The binder, a 93-residue minibinder, covers a patch of its target where exposed loops meet the start of a helix, a surface that mixes greasy side chains with charged ones. The target is an acyltransferase from Pseudomonadota, an enzyme of the kind that moves acyl groups from one molecule to another.

Target sequence: MQISRSAKLDLTNPRGIHIGDRTLVSFDAAILSHDFVGNRHLDTWIGANCFIGARVVIMPGVRVGDHSVIGAGSVVTRDIPAHSLAMGNPARVVREGIMTARWGIMDPRVLAREGLVLPGTAQPS

Starting binder sequence: HQNLVIKIFMIFRQFVAELDKESGIPDDKIDEMFARGFQISDDAYEEVRGSSNADEVLKKYVEKIIKLMKEFVSDENKELAEEYIKEIEKLLQ

Predicted structure:
Amino acid sequence: MQISRSAKLDLTNPRGIHIGDRTLVSFDAAILSHDFVGNRHLDTWIGANCFIGARVVIMPGVRVGDHSVIGAGSVVTRDIPAHSLAMGNPARVVREGIMTARWGIMDPRVLAREGLVLPGTAQPS
Amino acid sequence: HQNLVIKIFMIFRQFVAELDKESGIPDDKIDEMFARGFQISDDAYEEVRGSSNADEVLKKYVEKIIKLMKEFVSDENKELAEEYIKEIEKLLQ
Repeated sequence: MQISRSAKLDLTNPRGIHIGDRTLVSFDAAILSHDFVGNRHLDTWIGANCFIGARVVIMPGVRVGDHSVIGAGSVVTRDIPAHSLAMGNPARVVREGIMTARWGIMDPRVLAREGLVLPGTAQPS
Repeated sequence: HQNLVIKIFMIFRQFVAELDKESGIPDDKIDEMFARGFQISDDAYEEVRGSSNADEVLKKYVEKIIKLMKEFVSDENKELAEEYIKEIEKLLQ
């Protein structure tokens, strides 16, 4: 598991943040586990072999499934199924059935053949 | 400048992915290369934040990343490394 020191893990409920093996959390990403409106702790789960892109925000109580990639700058307000590429604010699944290696790395040859942008870029085209 | 660090790290990640698939490089060496590249990038990301000298920080960051990539170059992966190094260098132009 690799987490940028610039990432912001919710210090008000750190026990509520669960990050699976071989996941990378990139620069300035924010992972929240406290709902300030309801003043409650909500467990937030990120699976194994995921990539959480730069400046992503994961809202409290969200579950991100294994082998998923969250594009840079996304705001994740709902659960993301396993094997999904998601991006946007709010984040939407834009590709299903993806495979990742450790650190959420997608096969670059598959990306090139399908014309997909590299995971973690600021905006989809 | 932080956006450039993000982009360069993504190119580096793709290079590591290609080595991991193509070569007989042991997993622990691939993991070492990735961990070192992530640490170099993480340091650069924070250093350029609010720096009056961000162009110089970025130039040194690119030098460190390219040096790391070259550490794993062999005849088998020489063209692959050159391709990714070119992509990184384009971002400085």

On the target, L24, F27, F51, A54 and W103 offer greasy or aromatic surface. Around them sit Q2 and S4, which can hydrogen-bond, and the charged residues R5, D28, R102 and R109. The binder lays two helices across this patch. From helix 1, F9 packs against L24 and F27, while R13 reaches F51 and W103. From helix 2, F34 and F38 cover the greasy centre, and Y45 meets F27 and D28 near the edge.

Each candidate below is compared with the parent, meaning the best design so far. The structures and the verdicts on binding all come from computation, not from the bench, so whether any of these designs really binds is unknown.

Does E18Y/F38K favour predicted binding or disfavour it? Disfavours it, plainly, so the parent stays. On helix 1, E18 gives up a salt bridge with target R109, and Y18 instead packs on R109 and R113 and hydrogen-bonds to R113. On helix 2, F38 packs on Q2, I3, S4, L24 and F27; K38 keeps only Q2 and I3, plus a hydrogen bond to the backbone of I3. The whole pose shifts too. A charged lysine probably suits this greasy spot poorly, but the two swaps are not separated.

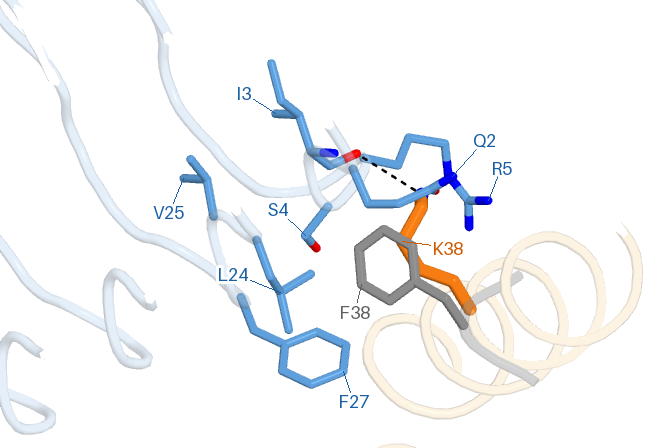
Close-up of F38K with target residues Q2, I3, S4, R5, L24, V25 and F27; the old side chain is gray, the new one orange and the target's residues blue. Only one of the repeated predictions is pictured each time, with dashes for its possible hydrogen bonds; the text goes by what most predictions agree on, which may be fewer bonds.

If the binder carried F34W, would its predicted binding to the target get stronger? No, it would stay about the same, and the parent is kept. F34, on helix 2, packs on target L24, W103 and I105. W34 still covers L24 and W103 and adds a hydrogen bond to Q2, but loses I105. Both side chains are aromatic, and the gain and the loss may roughly cancel.

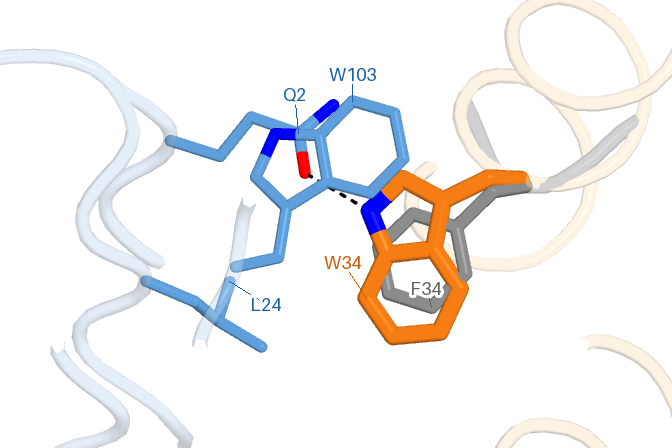
Close-up of F34W, the old binder laid onto the new pose, with target residues Q2, L24 and W103.

Compare the E22L candidate with the parent: which is predicted to bind the target more tightly? Neither; they look equivalent, and the parent stays. E22 sits on helix 1 and forms a salt bridge with target R109, whereas L22 makes no lasting contact. The binder's E18 still pairs with R109, which may be why the loss costs so little.

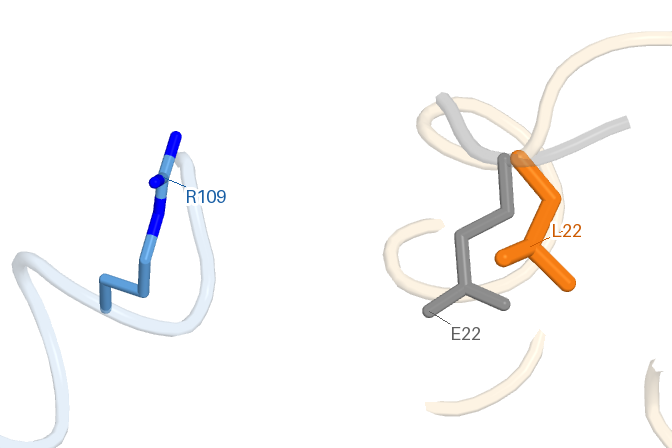
Close-up of E22L with target residue R109.

Kindly let me know what you would expect F38D to do to the strength of binding, if anything. Probably weaken it, and by a large margin in the prediction; the parent stays. This is the helix 2 position where F38 covers Q2, I3, S4, L24 and F27. With D38 the model finds no placement it can trust, so there are no new contacts to read. A small, negatively charged side chain is likely a poor replacement for a large greasy one here.

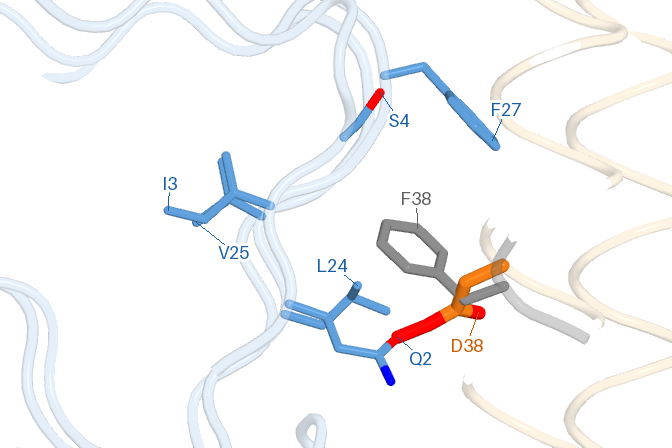
Close-up of F38D with target residues Q2, I3, S4, L24, V25 and F27.

Does D31L favour predicted binding or disfavour it? Disfavours it, plainly, and the parent carries on. D31, on helix 2, packs on target R102 and W103 and forms a salt bridge with R102. L31 keeps the packing but cannot keep the salt bridge. The binder's D27 picks up R102 instead, while A17 and E18 lose their packing on P108. Losing the negative charge beside R102 probably hurts.

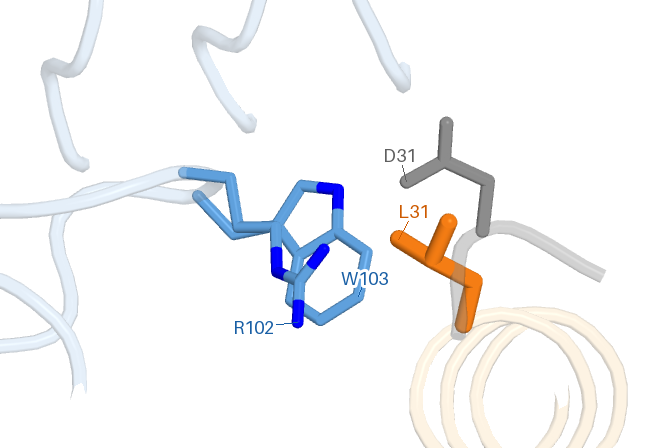
Close-up of D31L with target residues R102 and W103.

If the binder carried F9K/Y45E, would its predicted binding get stronger? No, it would weaken instead, and heavily, so the parent stays. F9, on helix 1, packs on target L24 and F27. Y45, on helix 2, packs on S6, F27 and D28 and hydrogen-bonds to D28. With both changed, the predicted complex loses any reliable arrangement. Each swap trades an aromatic ring for a charge beside F27, a likely cause, though the share of each is unknown.

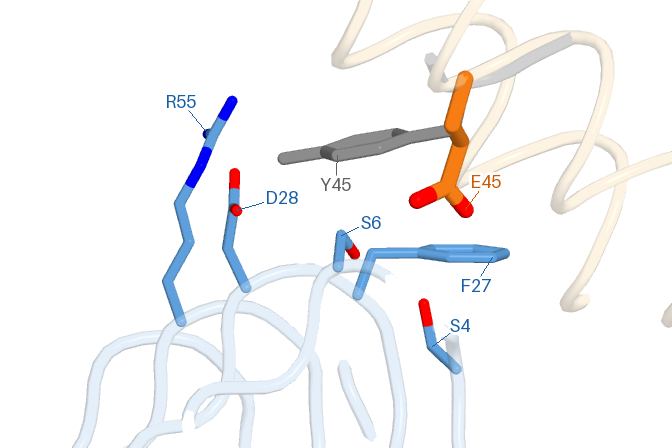
Close-up of Y45E, the candidate laid onto the parent's pose, with target residues S4, S6, F27, D28 and R55.

Compare the R13N candidate with the parent: which is predicted to bind the target more tightly? The parent does, by a wide margin, and it is kept. R13 sits on helix 1, where its side chain packs on target F51 and hydrogen-bonds to the backbone of W103. With N13 the model no longer commits to a binding arrangement. Asparagine is polar but much shorter, so it probably cannot do both of arginine's jobs.

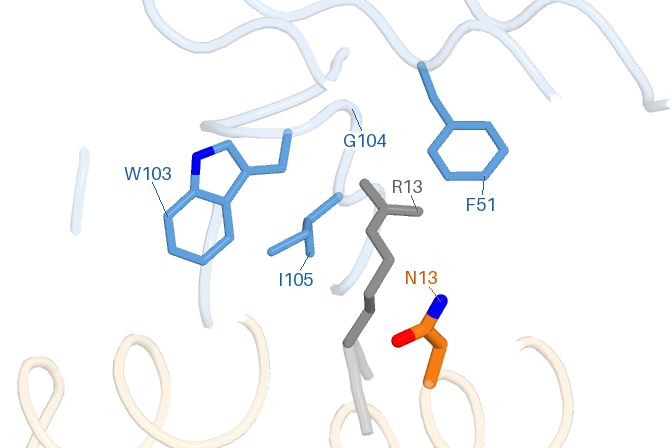
Close-up of R13N with target residues F51, W103, G104 and I105.

Kindly let me know what you would expect M10L/Q14N to do to the strength of binding, if anything. Probably nothing, according to the prediction, and the parent stays. Both positions are on helix 1. L10 packs on target F51 just as M10 does, one greasy side chain standing in for another. Q14 packs on L118, N14 on P108. Elsewhere, F9 gains F51 and Y45 gains a hydrogen bond to R55, while R13 loses its hydrogen bond to the backbone of W103. These changes may offset one another.

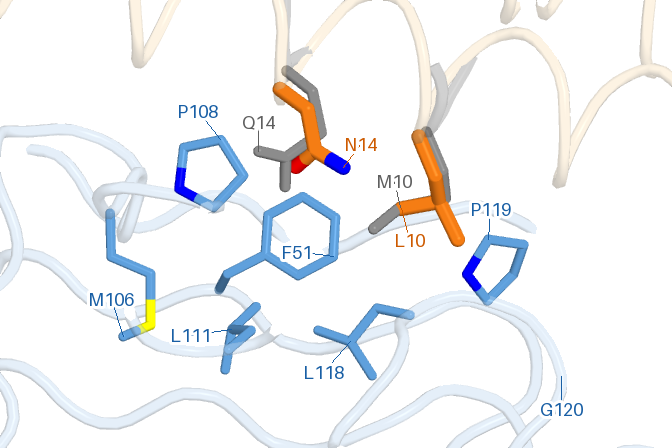
Close-up of M10L and Q14N with target residues F51, M106, P108, L111, L118, P119 and G120.

Does F9I favour predicted binding or disfavour it? Disfavours it, plainly; the parent remains. F9 packs on target L24 and F27 from helix 1, and I9 holds on to F27 alone. The pose shifts, Y45 gains a hydrogen bond to R55, and A17 and E18 lose P108. Isoleucine is greasy but smaller and not aromatic, so it probably fills this spot less well.

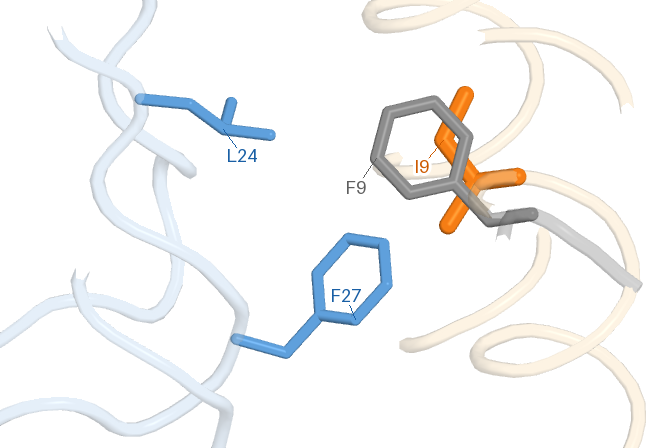
Close-up of F9I with target residues L24 and F27.

If the binder carried F9Y/F38R, would its predicted binding get stronger? No, it would weaken a great deal, and the parent stays. F9 meets target L24 and F27, and F38 meets Q2, I3, S4, L24 and F27. With Y9 and R38 together, the model offers no dependable pose. The charge on R38 is a likely burden among greasy neighbours, but Y9 is never tried alone, so its part stays open.

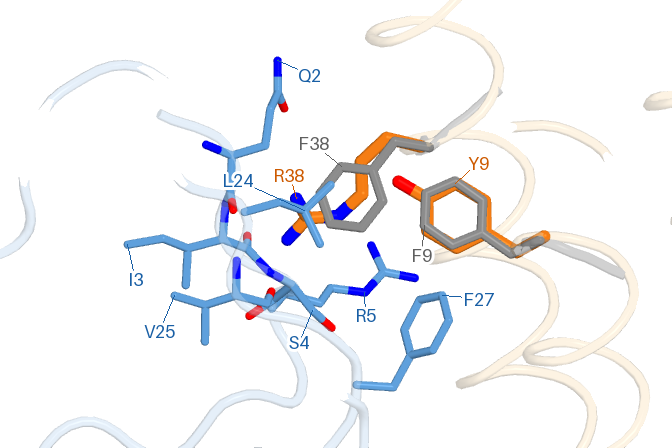
Close-up of F9Y and F38R, the candidate laid onto the parent's pose, with target residues Q2, I3, S4, R5, L24, V25 and F27.

Compare the Q2T/D20N candidate with the parent: which is predicted to bind the target more tightly? Neither; they come out level, and the parent stays. On helix 1, the binder's Q2 only grazes target R55, while T2 hydrogen-bonds to it. D20 holds a salt bridge with R102, and N20, having no charge, merely brushes A101 and R102. The new hydrogen bond may make up for the lost salt bridge.

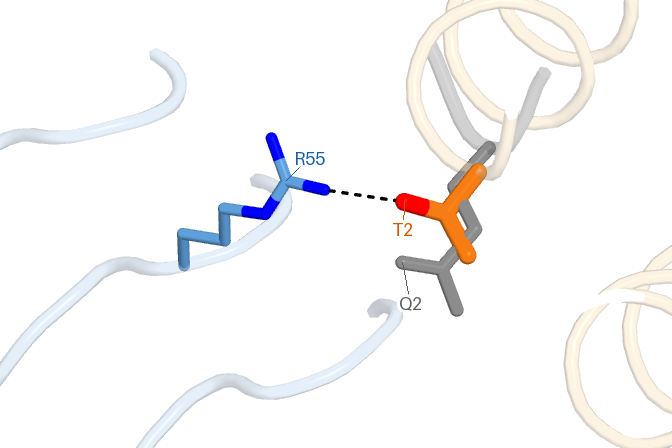
Close-up of Q2T with target residue R55.

Kindly let me know what you would expect F34H/F38L to do to the strength of binding, if anything. Probably strengthen it: the prediction is plainly better, and this candidate becomes the new parent. On helix 2, F34 packs on target L24, W103 and I105; H34 keeps L24 and W103, packs on Q2 and hydrogen-bonds to it. L38 packs on Q2, S4 and F27, giving up the I3 and L24 contacts of F38. Elsewhere, R13 gains I105 and D27 gains a salt bridge with R102. Histidine can pack and hydrogen-bond at once, which may help, but the pair is not split, so neither swap earns the credit alone.

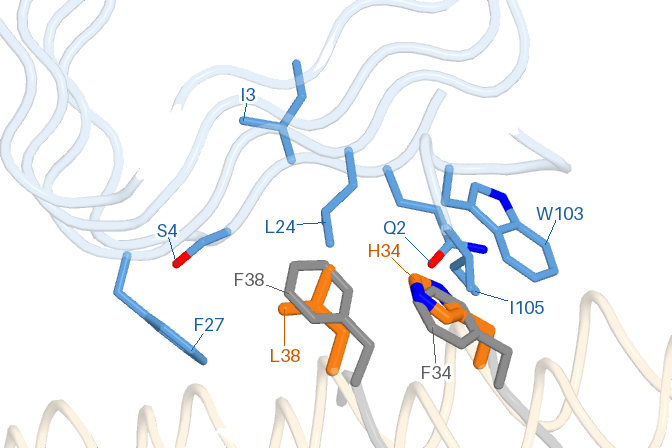
Close-up of F34H and F38L with target residues Q2, I3, S4, L24, F27, W103 and I105.

Does Q14R/K21H, made on this new parent, favour predicted binding or disfavour it? Neither, it seems, and the parent stays. Both helix 1 positions now lack a lasting contact with the target. R14 just grazes target I105, and H21 packs on R113. Such light contacts probably add little.

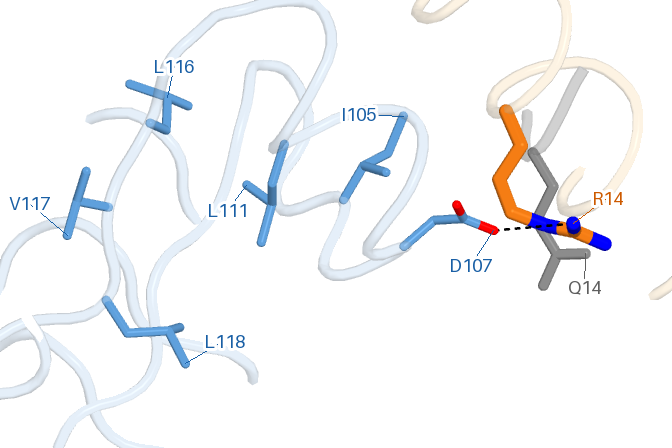
Close-up of Q14R with target residues I105, D107, L111, L116, V117 and L118.

If the binder carried Q14F, would its predicted binding get stronger? No, it would stay about the same, so the parent is kept. Q14 makes no lasting contact, while F14 packs on target I105, P108, L111 and T121. That looks like a gain on paper, and the contacts do not explain why the prediction stays flat.

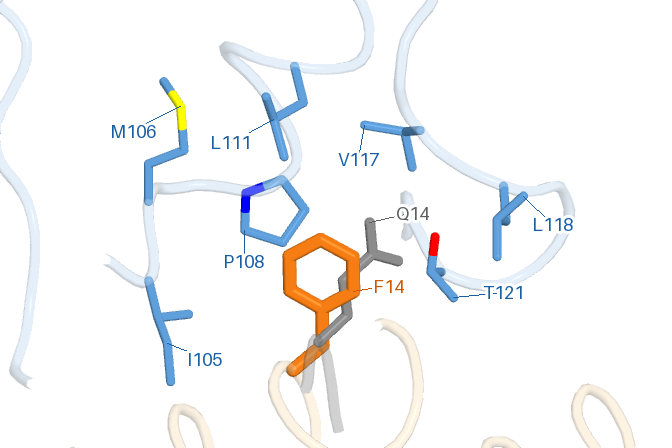
Close-up of Q14F with target residues I105, M106, P108, L111, V117, L118 and T121.

Compare the K7H/Y45K candidate with the parent: which is predicted to bind the target more tightly? The parent, by a large margin, and it stays. K7, on helix 1, only skims target P119 and G120. Y45, on helix 2, packs on S6, F27 and D28 and hydrogen-bonds to D28. With both swaps, no believable pose emerges. A lysine could in principle pair with D28, so the missing aromatic ring is the likelier trouble, although K7H is not ruled out.

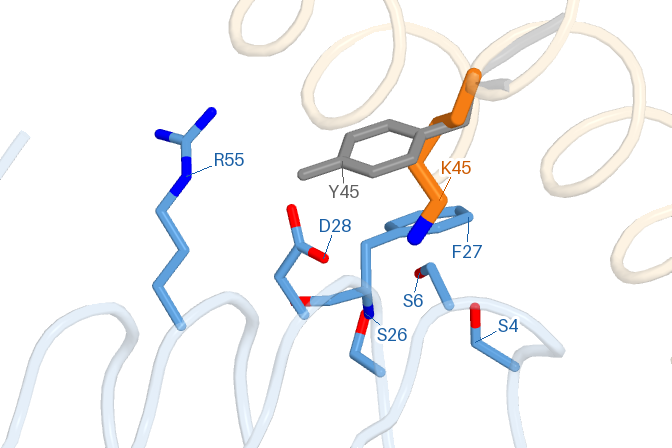
Close-up of Y45K, the candidate laid onto the parent's pose, with target residues S4, S6, S26, F27, D28 and R55.

Kindly let me know what you would expect D20S to do to the strength of binding, if anything. Probably strengthen it, plainly so in the prediction, and this candidate becomes the parent. D20, on helix 1, has a salt bridge with target R102; S20 merely comes near E114. The binder's D27 and D31 still pair with R102, which may soften the loss. Why the result improves, the contacts do not say.

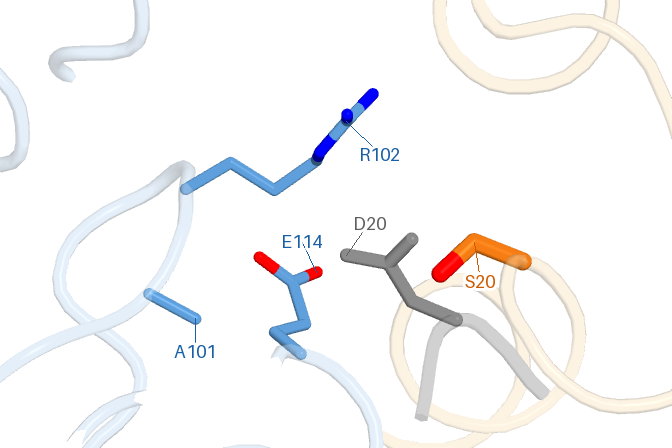
Close-up of D20S with target residues A101, R102 and E114.

Does A17G/D42E favour predicted binding or disfavour it? Disfavours it, plainly, and the parent stays. On helix 1, A17 packs on target I105 and V110, while G17, with no side chain, hardly meets I105. On helix 2, E42 keeps every contact of D42, with S4 and with R5. L38 also loses S4. The lost packing at position 17 is a plausible cause, but the swaps are not tested apart.

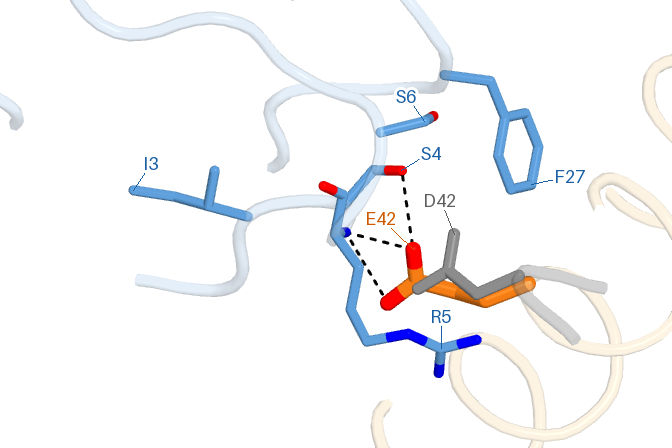
Close-up of D42E with target residues I3, S4, R5, S6 and F27.

The overall best is therefore the starting binder with F34H, F38L and D20S, predicted to bind far better than the start.

Final binder sequence: HQNLVIKIFMIFRQFVAELSKESGIPDDKIDEMHARGLQISDDAYEEVRGSSNADEVLKKYVEKIIKLMKEFVSDENKELAEEYIKEIEKLLQ

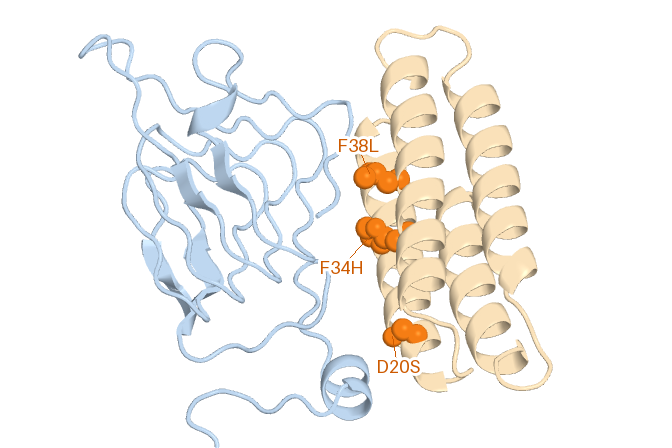
The whole final complex, target pale blue and binder pale orange, with the side chains that differ from the start as orange spheres.

What does this target want from a binder? The predictions favour a greasy core with well-placed polar and charged partners around it. Position 9 does best with phenylalanine against target F27; isoleucine is weaker, and tyrosine and lysine fail only in company. Position 38 wants an uncharged, greasy side chain: phenylalanine serves, leucine works alongside H34, and lysine, aspartate and arginine all go with weaker predictions. Position 34 suits an aromatic ring that covers L24 and W103, and histidine, which also bonds to Q2, belongs to the best design.

R13 looks hard to replace, since it joins F51 to the backbone of W103. Y45 probably needs its ring beside F27 and D28, as both charged replacements coincide with collapse, each with a second swap. D31 should stay acidic to face R102, but position 20 need not: serine there is predicted to do better. In the final model, D42, D43 and E46 also meet R5, and E18 and E22 meet R109 and R113, so negative charge suits those edges, although losing E22 alone costs little in the starting design. Positions 10 and 14 tolerate the changes tried, and added contact at 14 brings no predicted gain. Above all, avoid putting charge into the greasy centre, and be wary of trimming A17 to glycine, a caution that rests on a paired test.